The binder, a nanobody, covered two adjoining areas on prephenate dehydratase from Actinomycetes: an exposed strand edge with a helix beside it, and a largely nonpolar patch bordered by loops. All structures and binding outcomes described here were computed, not measured.

Target sequence: MPDATGRSTAGSGTTALPHVTTIHTLGPTGTNLEKAAHRWFADRQRPGRVILHAEVEDGLDAMTFDGTEAILACAVYPRLHDLVFGNLHRLTMADSFILDTYDMVLAARPGQESVSTIVTHPAPSCLVTNRGAISYASSNSVAAAVCAAGDYDACVTTDRAARAEGLRTLENFGPVPMVFTLHVGKAGATC

Starting binder sequence: QVQLQESGGGLVQAGGSLRLSCAASGFVFSSFEMGWYRQAPGKEREFVAAISSGGTTNYADSVKGRFTISRDNAKNTVYLQMNSLKPEDTAVYYCAALEANEFGYFEYWGQGTQVTVSS

Backbone model:
Amino acid sequence: MPDATGRSTAGSGTTALPHVTTIHTLGPTGTNLEKAAHRWFADRQRPGRVILHAEVEDGLDAMTFDGTEAILACAVYPRLHDLVFGNLHRLTMADSFILDTYDMVLAARPGQESVSTIVTHPAPSCLVTNRGAISYASSNSVAAAVCAAGDYDACVTTDRAARAEGLRTLENFGPVPMVFTLHVGKAGATC
Amino acid sequence: QVQLQESGGGLVQAGGSLRLSCAASGFVFSSFEMGWYRQAPGKEREFVAAISSGGTTNYADSVKGRFTISRDNAKNTVYLQMNSLKPEDTAVYYCAALEANEFGYFEYWGQGTQVTVSS
């Protein structure tokens, strides 16, 4: 891949780069949103803070509207349209970039011999169609945790979450290229 | 496969009480917000009550003080205790499992159970 075609966000970062020092995004720690927020600062060689919230609304409540704070989301965030159109008076989408997610894996406890039950978040569940009886978890980290606890034979989760729980990888499906969006607070806006 | 099965509906006289149950399977119940919604004939489905994974409850104004939502994570069951019932509470009551995160929206509904409050 030519460097110019794989680096579209680097060009935009040199001409219209927002002066953001704090990024608010969804937690918990270990998520793709946290990774993307830190990457945004690292790519610009700038110090900055990443603050994690349970809900986007908590981030909006916590931010200062002076042009230095932003919300980070992604293209598949289910309420992205509400974030944009519900906050036109106080937020502007000022940047976007592509970053690979953590690898998606099918994982199991060491010594697990067969797979009859699989726990997964609904979004990646297509990766394991017809591989066992599917149950759903609210997040990749929950899927890994309940699998590690013995509740299910295997899980679909990230390689990071699987490693944190001591699970072994049965299959690695690789990363998902994902668009992340940065929504900067307008100076002078009210909550 | 996600399944939500409501029970406990029926006919009750005004001022009476009912307790609805919703048995859940196919998902890690303790990690999801659970809710009750209702739909009266000729009306849109409306919110009744919700309980978060952490146990925080929220109620529609019309039922506050009369209805109580609770959950038993060991039994994968959410409950709606309905006291001081009024004819206006007559509806089909639906159990719902809801969650949204950075990459998706999980939304499943039960088949519903009829509650009829007679004067």

Residues are numbered sequentially along each chain, not by an antibody scheme. At the start, the binder's CDR1 loop lay along the strand edge at target Y136, A137 and S138. Its CDR3 loop reached past target H121 and P122 to the patch around target L33, C74, V76 and M178.

## Design 1: G26→N/V28→L

G26→N/V28→L lowered predicted affinity relative to the start. Binder G26 and V28 had both made backbone hydrogen bonds with target Y136, and the valine had rested against target A137, V146 and Y152. The variant could not be placed reliably. Either larger side chain may have disturbed the backbone pairing.

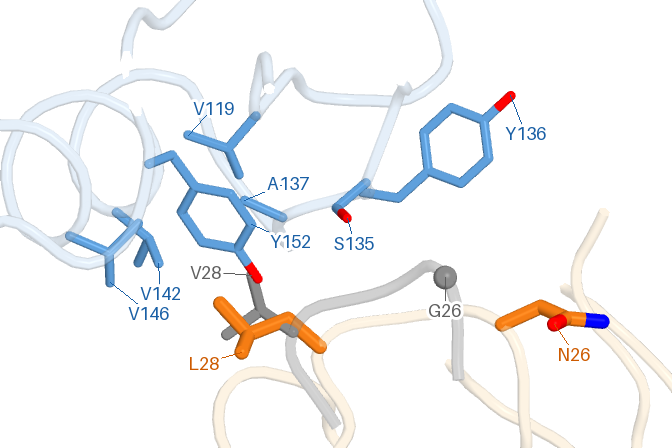
G26→N/V28→L near target V119, Y136, A137, V146 and Y152, with old side chains gray, new ones orange and target residues blue. Here and below, any dashes link polar atoms that lie close in one sampled model; a bond that most other predictions lack is treated as absent in the text.

## Design 2: G26→V/E102→S

In short, G26→V/E102→S gave far worse predicted binding. Binder G26 had paired with target Y136 and binder E102 had touched target L33, but no dependable binding mode remained. Valine restricts backbone angles that glycine allows, and serine has less reach than glutamate, so either swap could have been responsible.

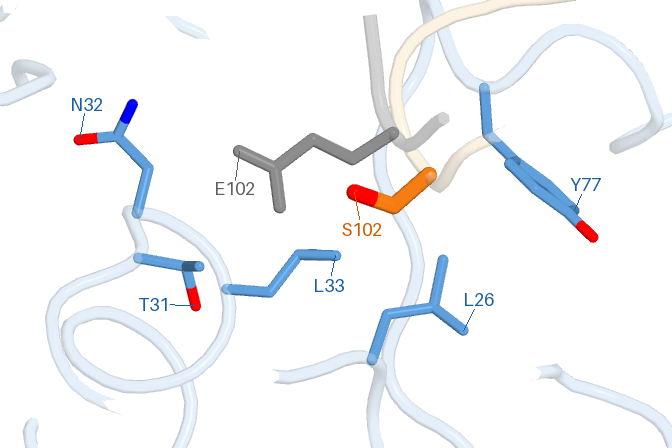
E102→S, with the variant overlaid on the earlier design's pose, near target L26, T31, N32, L33 and Y77.

## Design 3: V28→I

The main effect of V28→I was to weaken the modelled interaction. Valine had fitted against target A137, V146 and Y152, whereas the isoleucine variant had no well-defined placement. Isoleucine is similarly nonpolar and only one carbon larger, which suggested little spare room at this site.

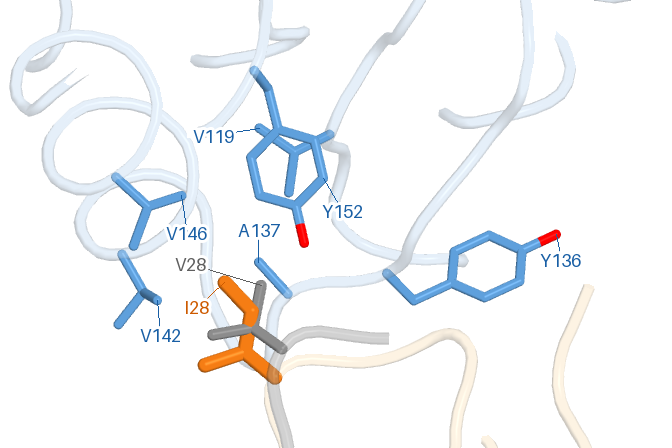
V28→I among target V119, Y136, A137, V142, V146 and Y152.

## Design 4: G54→Y

With G54→Y in place, the target was predicted to be held about equally tightly. This CDR2 position made no consistent target contact as either residue. Binder F103 lost contact with target N32, C74 and V76, at no evident cost. The starting design remained the running best.

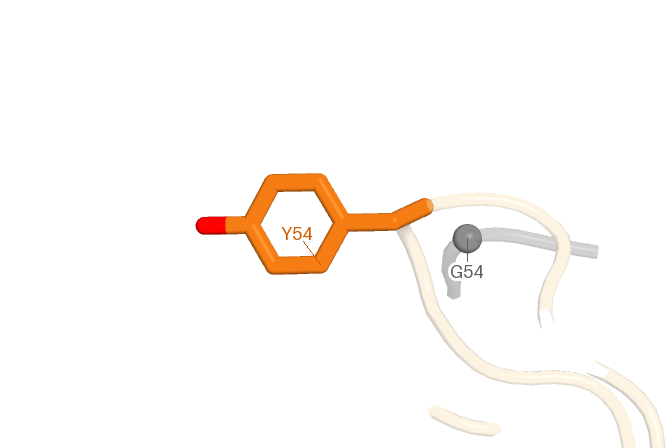
G54→Y, with no target residue near enough to be drawn.

## Design 5: F27→W/N101→G

Next came F27→W/N101→G, which improved predicted binding. In CDR1, tryptophan lay against target Y136 as phenylalanine had. In CDR3, N101 had hydrogen-bonded to target H121 and the target S138 backbone, while glycine only grazed target L26, G27 and L33.

Its neighbours rearranged: binder E99 gained a hydrogen bond to target H121, and binder E102 gained one to target N140 while leaving target L33. Binder F103 exchanged target N32 and C74 for H121. Glycine may have let the loop settle more favorably, although neither swap was tested alone. Both were carried forward.

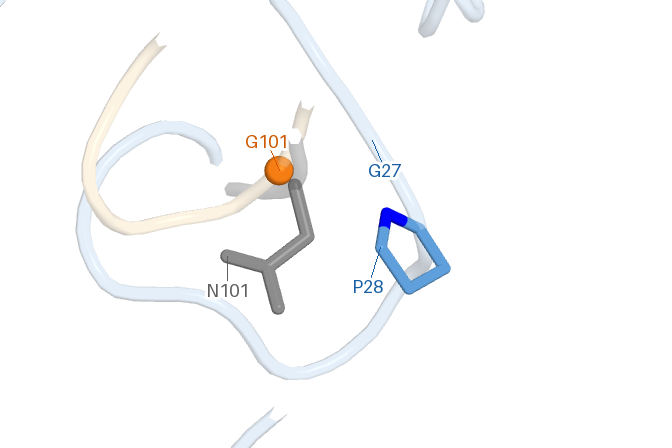
N101→G, with the old binder overlaid on the new pose, near target G27 and P28.

## Design 6: S31→L/F32→Y

S31→L/F32→Y sharply lowered predicted affinity against the new running best. Binder S31 had hydrogen-bonded to target S138 and touched target V142, and binder F32 had covered target Y136, A137 and S138. No reliable complex emerged. Leucine removed a hydrogen-bonding hydroxyl, and both swaps added bulk where CDR1 probably fitted closely.

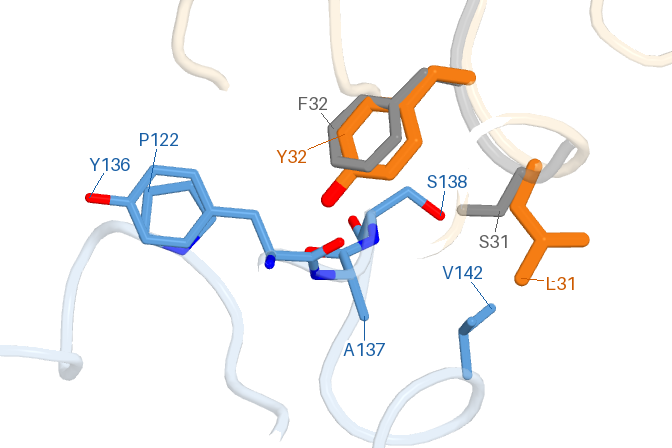
S31→L/F32→Y, with the variant overlaid on the earlier design's pose, near target P122, Y136, A137, S138 and V142.

## Design 7: V28→T/E99→D

For V28→T/E99→D, the prediction was far worse binding. Binder V28 had faced target A137, V146 and Y152, and binder E99 had bonded to target H121; the variant's placement was uncertain. Threonine may have put a hydroxyl into nonpolar surroundings, or the shorter aspartate may have fitted poorly in CDR3.

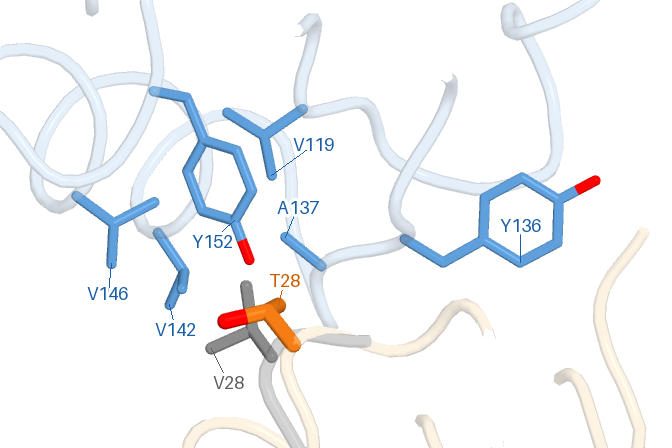
V28→T among target V119, Y136, A137, V142, V146 and Y152.

## Design 8: F32→N

The key result for F32→N was a much weaker modelled interaction. The binder's phenyl ring had spanned target Y136, A137 and S138, and without it no convincing binding mode was found. A small polar amide probably could not replace that broad packing surface.

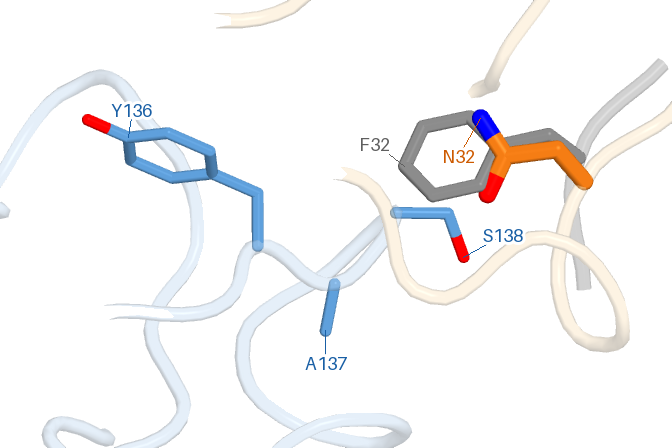
The binder swap F32→N beside target Y136, A137 and S138.

## Design 9: F106→M

With F106→M, the target was expected to be held more weakly. This CDR3 side chain moved from target P122 to H121. Binder F103 also shifted, leaving target H121, A123 and P124 for N32, C74 and V76. Aromatic rings stack well on proline, and flexible methionine may have anchored the loop less firmly.

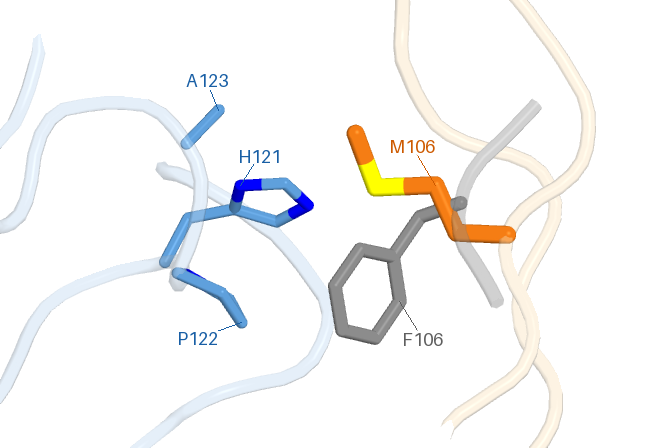
F106→M beside target H121, P122 and A123.

## Design 10: E99→V

E99→V followed, and it improved computed binding. Valine kept the contact with target S138 but gave up the hydrogen bond to target H121, from which binder F103 also withdrew. Binder E102 now lay against target N32 and bonded to its backbone. That gain, or the removal of a charge from the interface, may have outweighed the lost bond. This design became the running best.

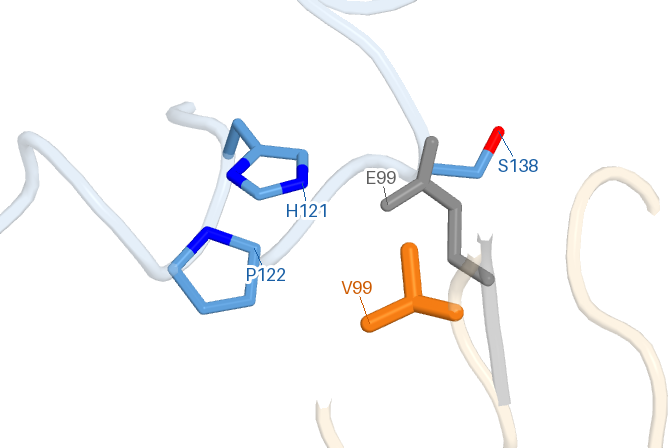
E99→V beside target H121, P122 and S138.

## Design 11: V28→I

V28→I, now made in the updated running best, lowered predicted affinity. Isoleucine kept the backbone bond to target Y136 and contact with target A137 and V146, but not Y152. Binder S31 lost its backbone bond to target S138 and its contact with target V142, and binder V99 left target S138. A new bond from the binder A100 backbone to target H121 apparently did not compensate. The extra carbon may have nudged CDR1 out of position.

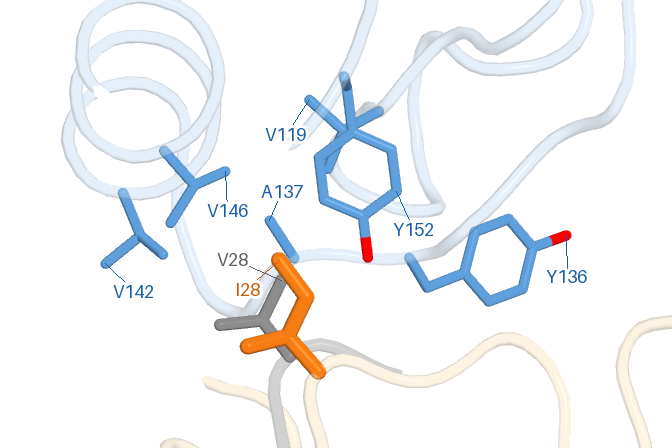
V28→I beside target V119, Y136, A137, V142, V146 and Y152.

## Design 12: G26→S/A100→S

In brief, G26→S/A100→S gave far worse predicted binding. Binder G26 had paired with target Y136, whereas binder A100 had only brushed target A54. The variant could not be positioned with confidence. This suggested a need for glycine's backbone freedom at position 26, although all three replacements there came with a second swap.

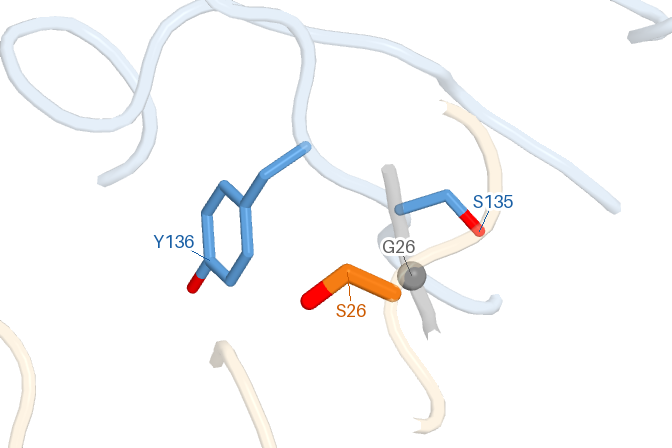
G26→S beside target S135 and Y136.

## Design 13: E102→T

The main consequence of E102→T was a weaker computed interaction. Glutamate had lain along target T31, N32 and L33, hydrogen-bonding to target N140 and to both the side chain and backbone of target N32. Threonine merely touched target N32, although binder V99 gained contact with target P122. The shorter, uncharged side chain probably could not sustain the polar network.

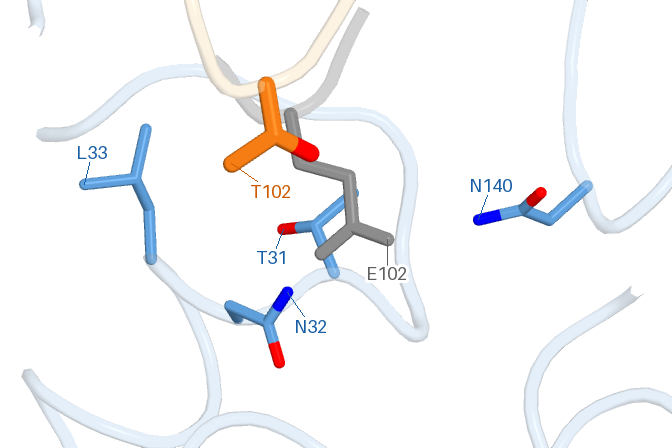
E102→T near target T31, N32, L33 and N140.

## Design 14: F32→Q

With F32→Q, the binder was predicted to hold the target more weakly. Packing across target Y136, A137 and S138 shrank to a glancing contact with S138, while binder V99 picked up target P122. As with asparagine, an amide appeared to be a poor substitute for the ring.

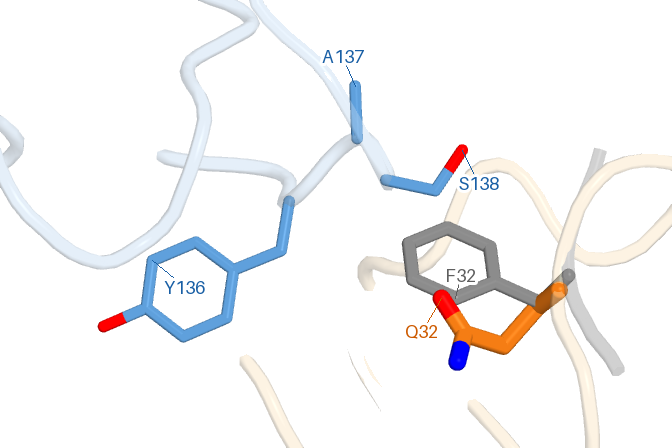
F32→Q beside target Y136, A137 and S138.

## Design 15: W27→F/Y105→S

Next was W27→F/Y105→S, which improved predicted binding. The restored phenylalanine kept the contact with target Y136. In CDR3, tyrosine had only skimmed target E55, P78 and R79, whereas serine sat against P78. Binder V99 gained contact with target P122, and binder E102 added a hydrogen bond to the target L33 backbone. A smaller residue may have let CDR3 seat more closely, but the two effects were not separated. Both swaps entered the running best.

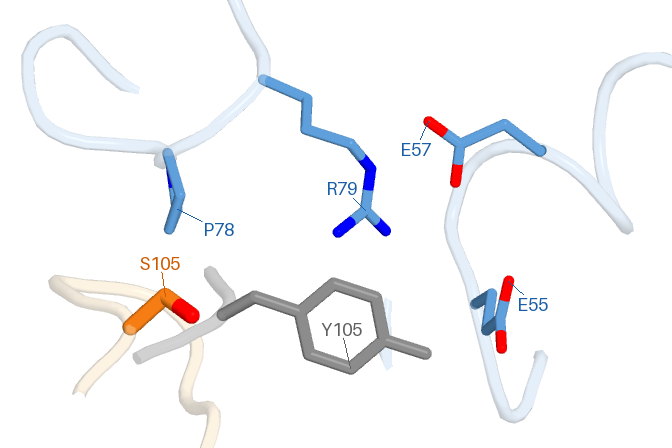
Y105→S near target E55, E57, P78 and R79.

## Design 16: V99→T/G101→D

V99→T/G101→D greatly lowered predicted affinity. Threonine kept contact with target S138 but lost target P122. Aspartate touched and hydrogen-bonded to target H121, where glycine had scarcely met the target at all. Meanwhile, binder E102 lost its bond to the target L33 backbone, and binder F103 left target C74. Either swap may have displaced CDR3, at a cost the new hydrogen bond could not repay.

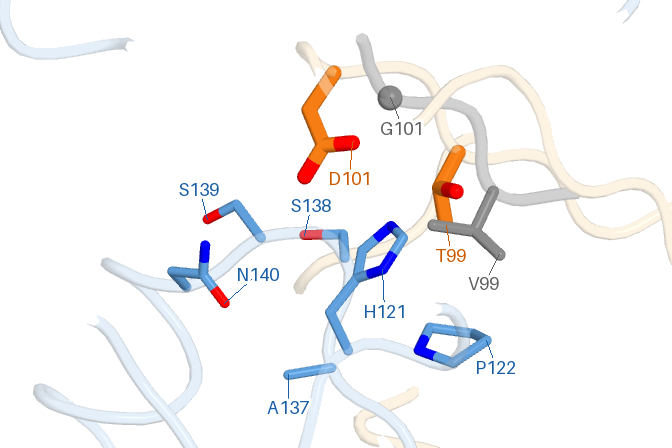
V99→T/G101→D near target H121, P122, A137, S138, S139 and N140.

## Design 17: V28→T/S31→I

For V28→T/S31→I, the computed result was far worse binding. Binder V28 had rested on target A137 and V146, and binder S31 had bonded to target S138; the variant yielded no trustworthy placement. The swaps put a polar group at a nonpolar contact and a bulky hydrocarbon at a hydrogen-bonding one, and either mismatch could explain the loss.

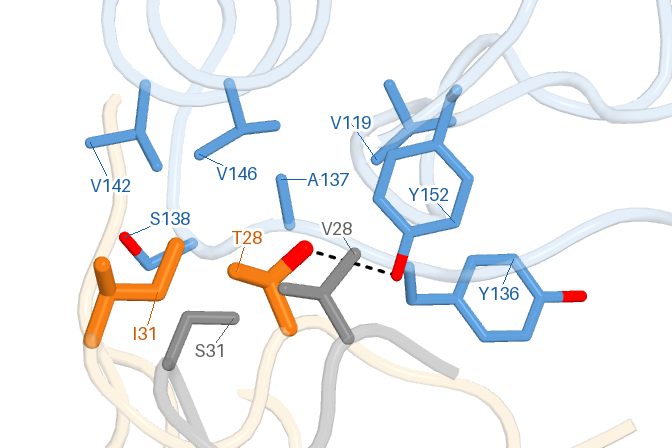
V28→T/S31→I near target Y136, A137, S138, V142, V146 and Y152.

## The best design and what the target favors

Design 15 was the best overall, differing from the start by E99→V/N101→G/Y105→S. Its predicted binding was far better than that of the start, and its interface was modelled with moderate confidence.

Final binder sequence: QVQLQESGGGLVQAGGSLRLSCAASGFVFSSFEMGWYRQAPGKEREFVAAISSGGTTNYADSVKGRFTISRDNAKNTVYLQMNSLKPEDTAVYYCAALVAGEFGSFEYWGQGTQVTVSS

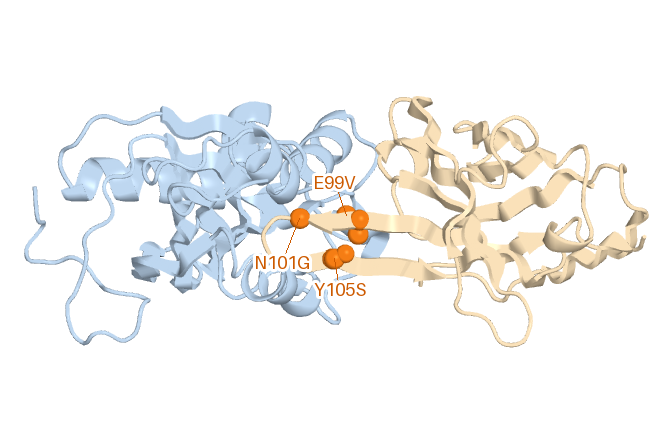
The whole final complex, with the target pale blue, the binder pale orange and the side chains that differ from the start as orange spheres.

Along the strand edge, the predictions favored a CDR1 that paired with the target Y136 backbone through binder G26 and V28. Valine suited the nonpolar site at target A137 and V146, serine at binder position 31 bonded to target S138, and phenylalanine at 32 covered the strand. Either phenylalanine or tryptophan at 27 lay against target Y136, as did binder V2 and Y108 in the best design.

In CDR3, the predictions favored a long glutamate at 102 to reach target N32 and L33, and phenylalanine at 106 against target P122. Binder F103, never varied, occupied the patch at target C74, V76, M178 and F180. Compact residues did best around these anchors: valine at 99 and, on evidence from paired swaps, glycine at 101 and serine at 105.

The predictions argued against extra bulk at binder position 28, amides at 32, a shorter side chain at 102 and loss of the ring at 106. Less directly, they disfavored replacing binder G26 or S31, or placing polar residues at 99 and 101 merely to gain a hydrogen bond to target H121.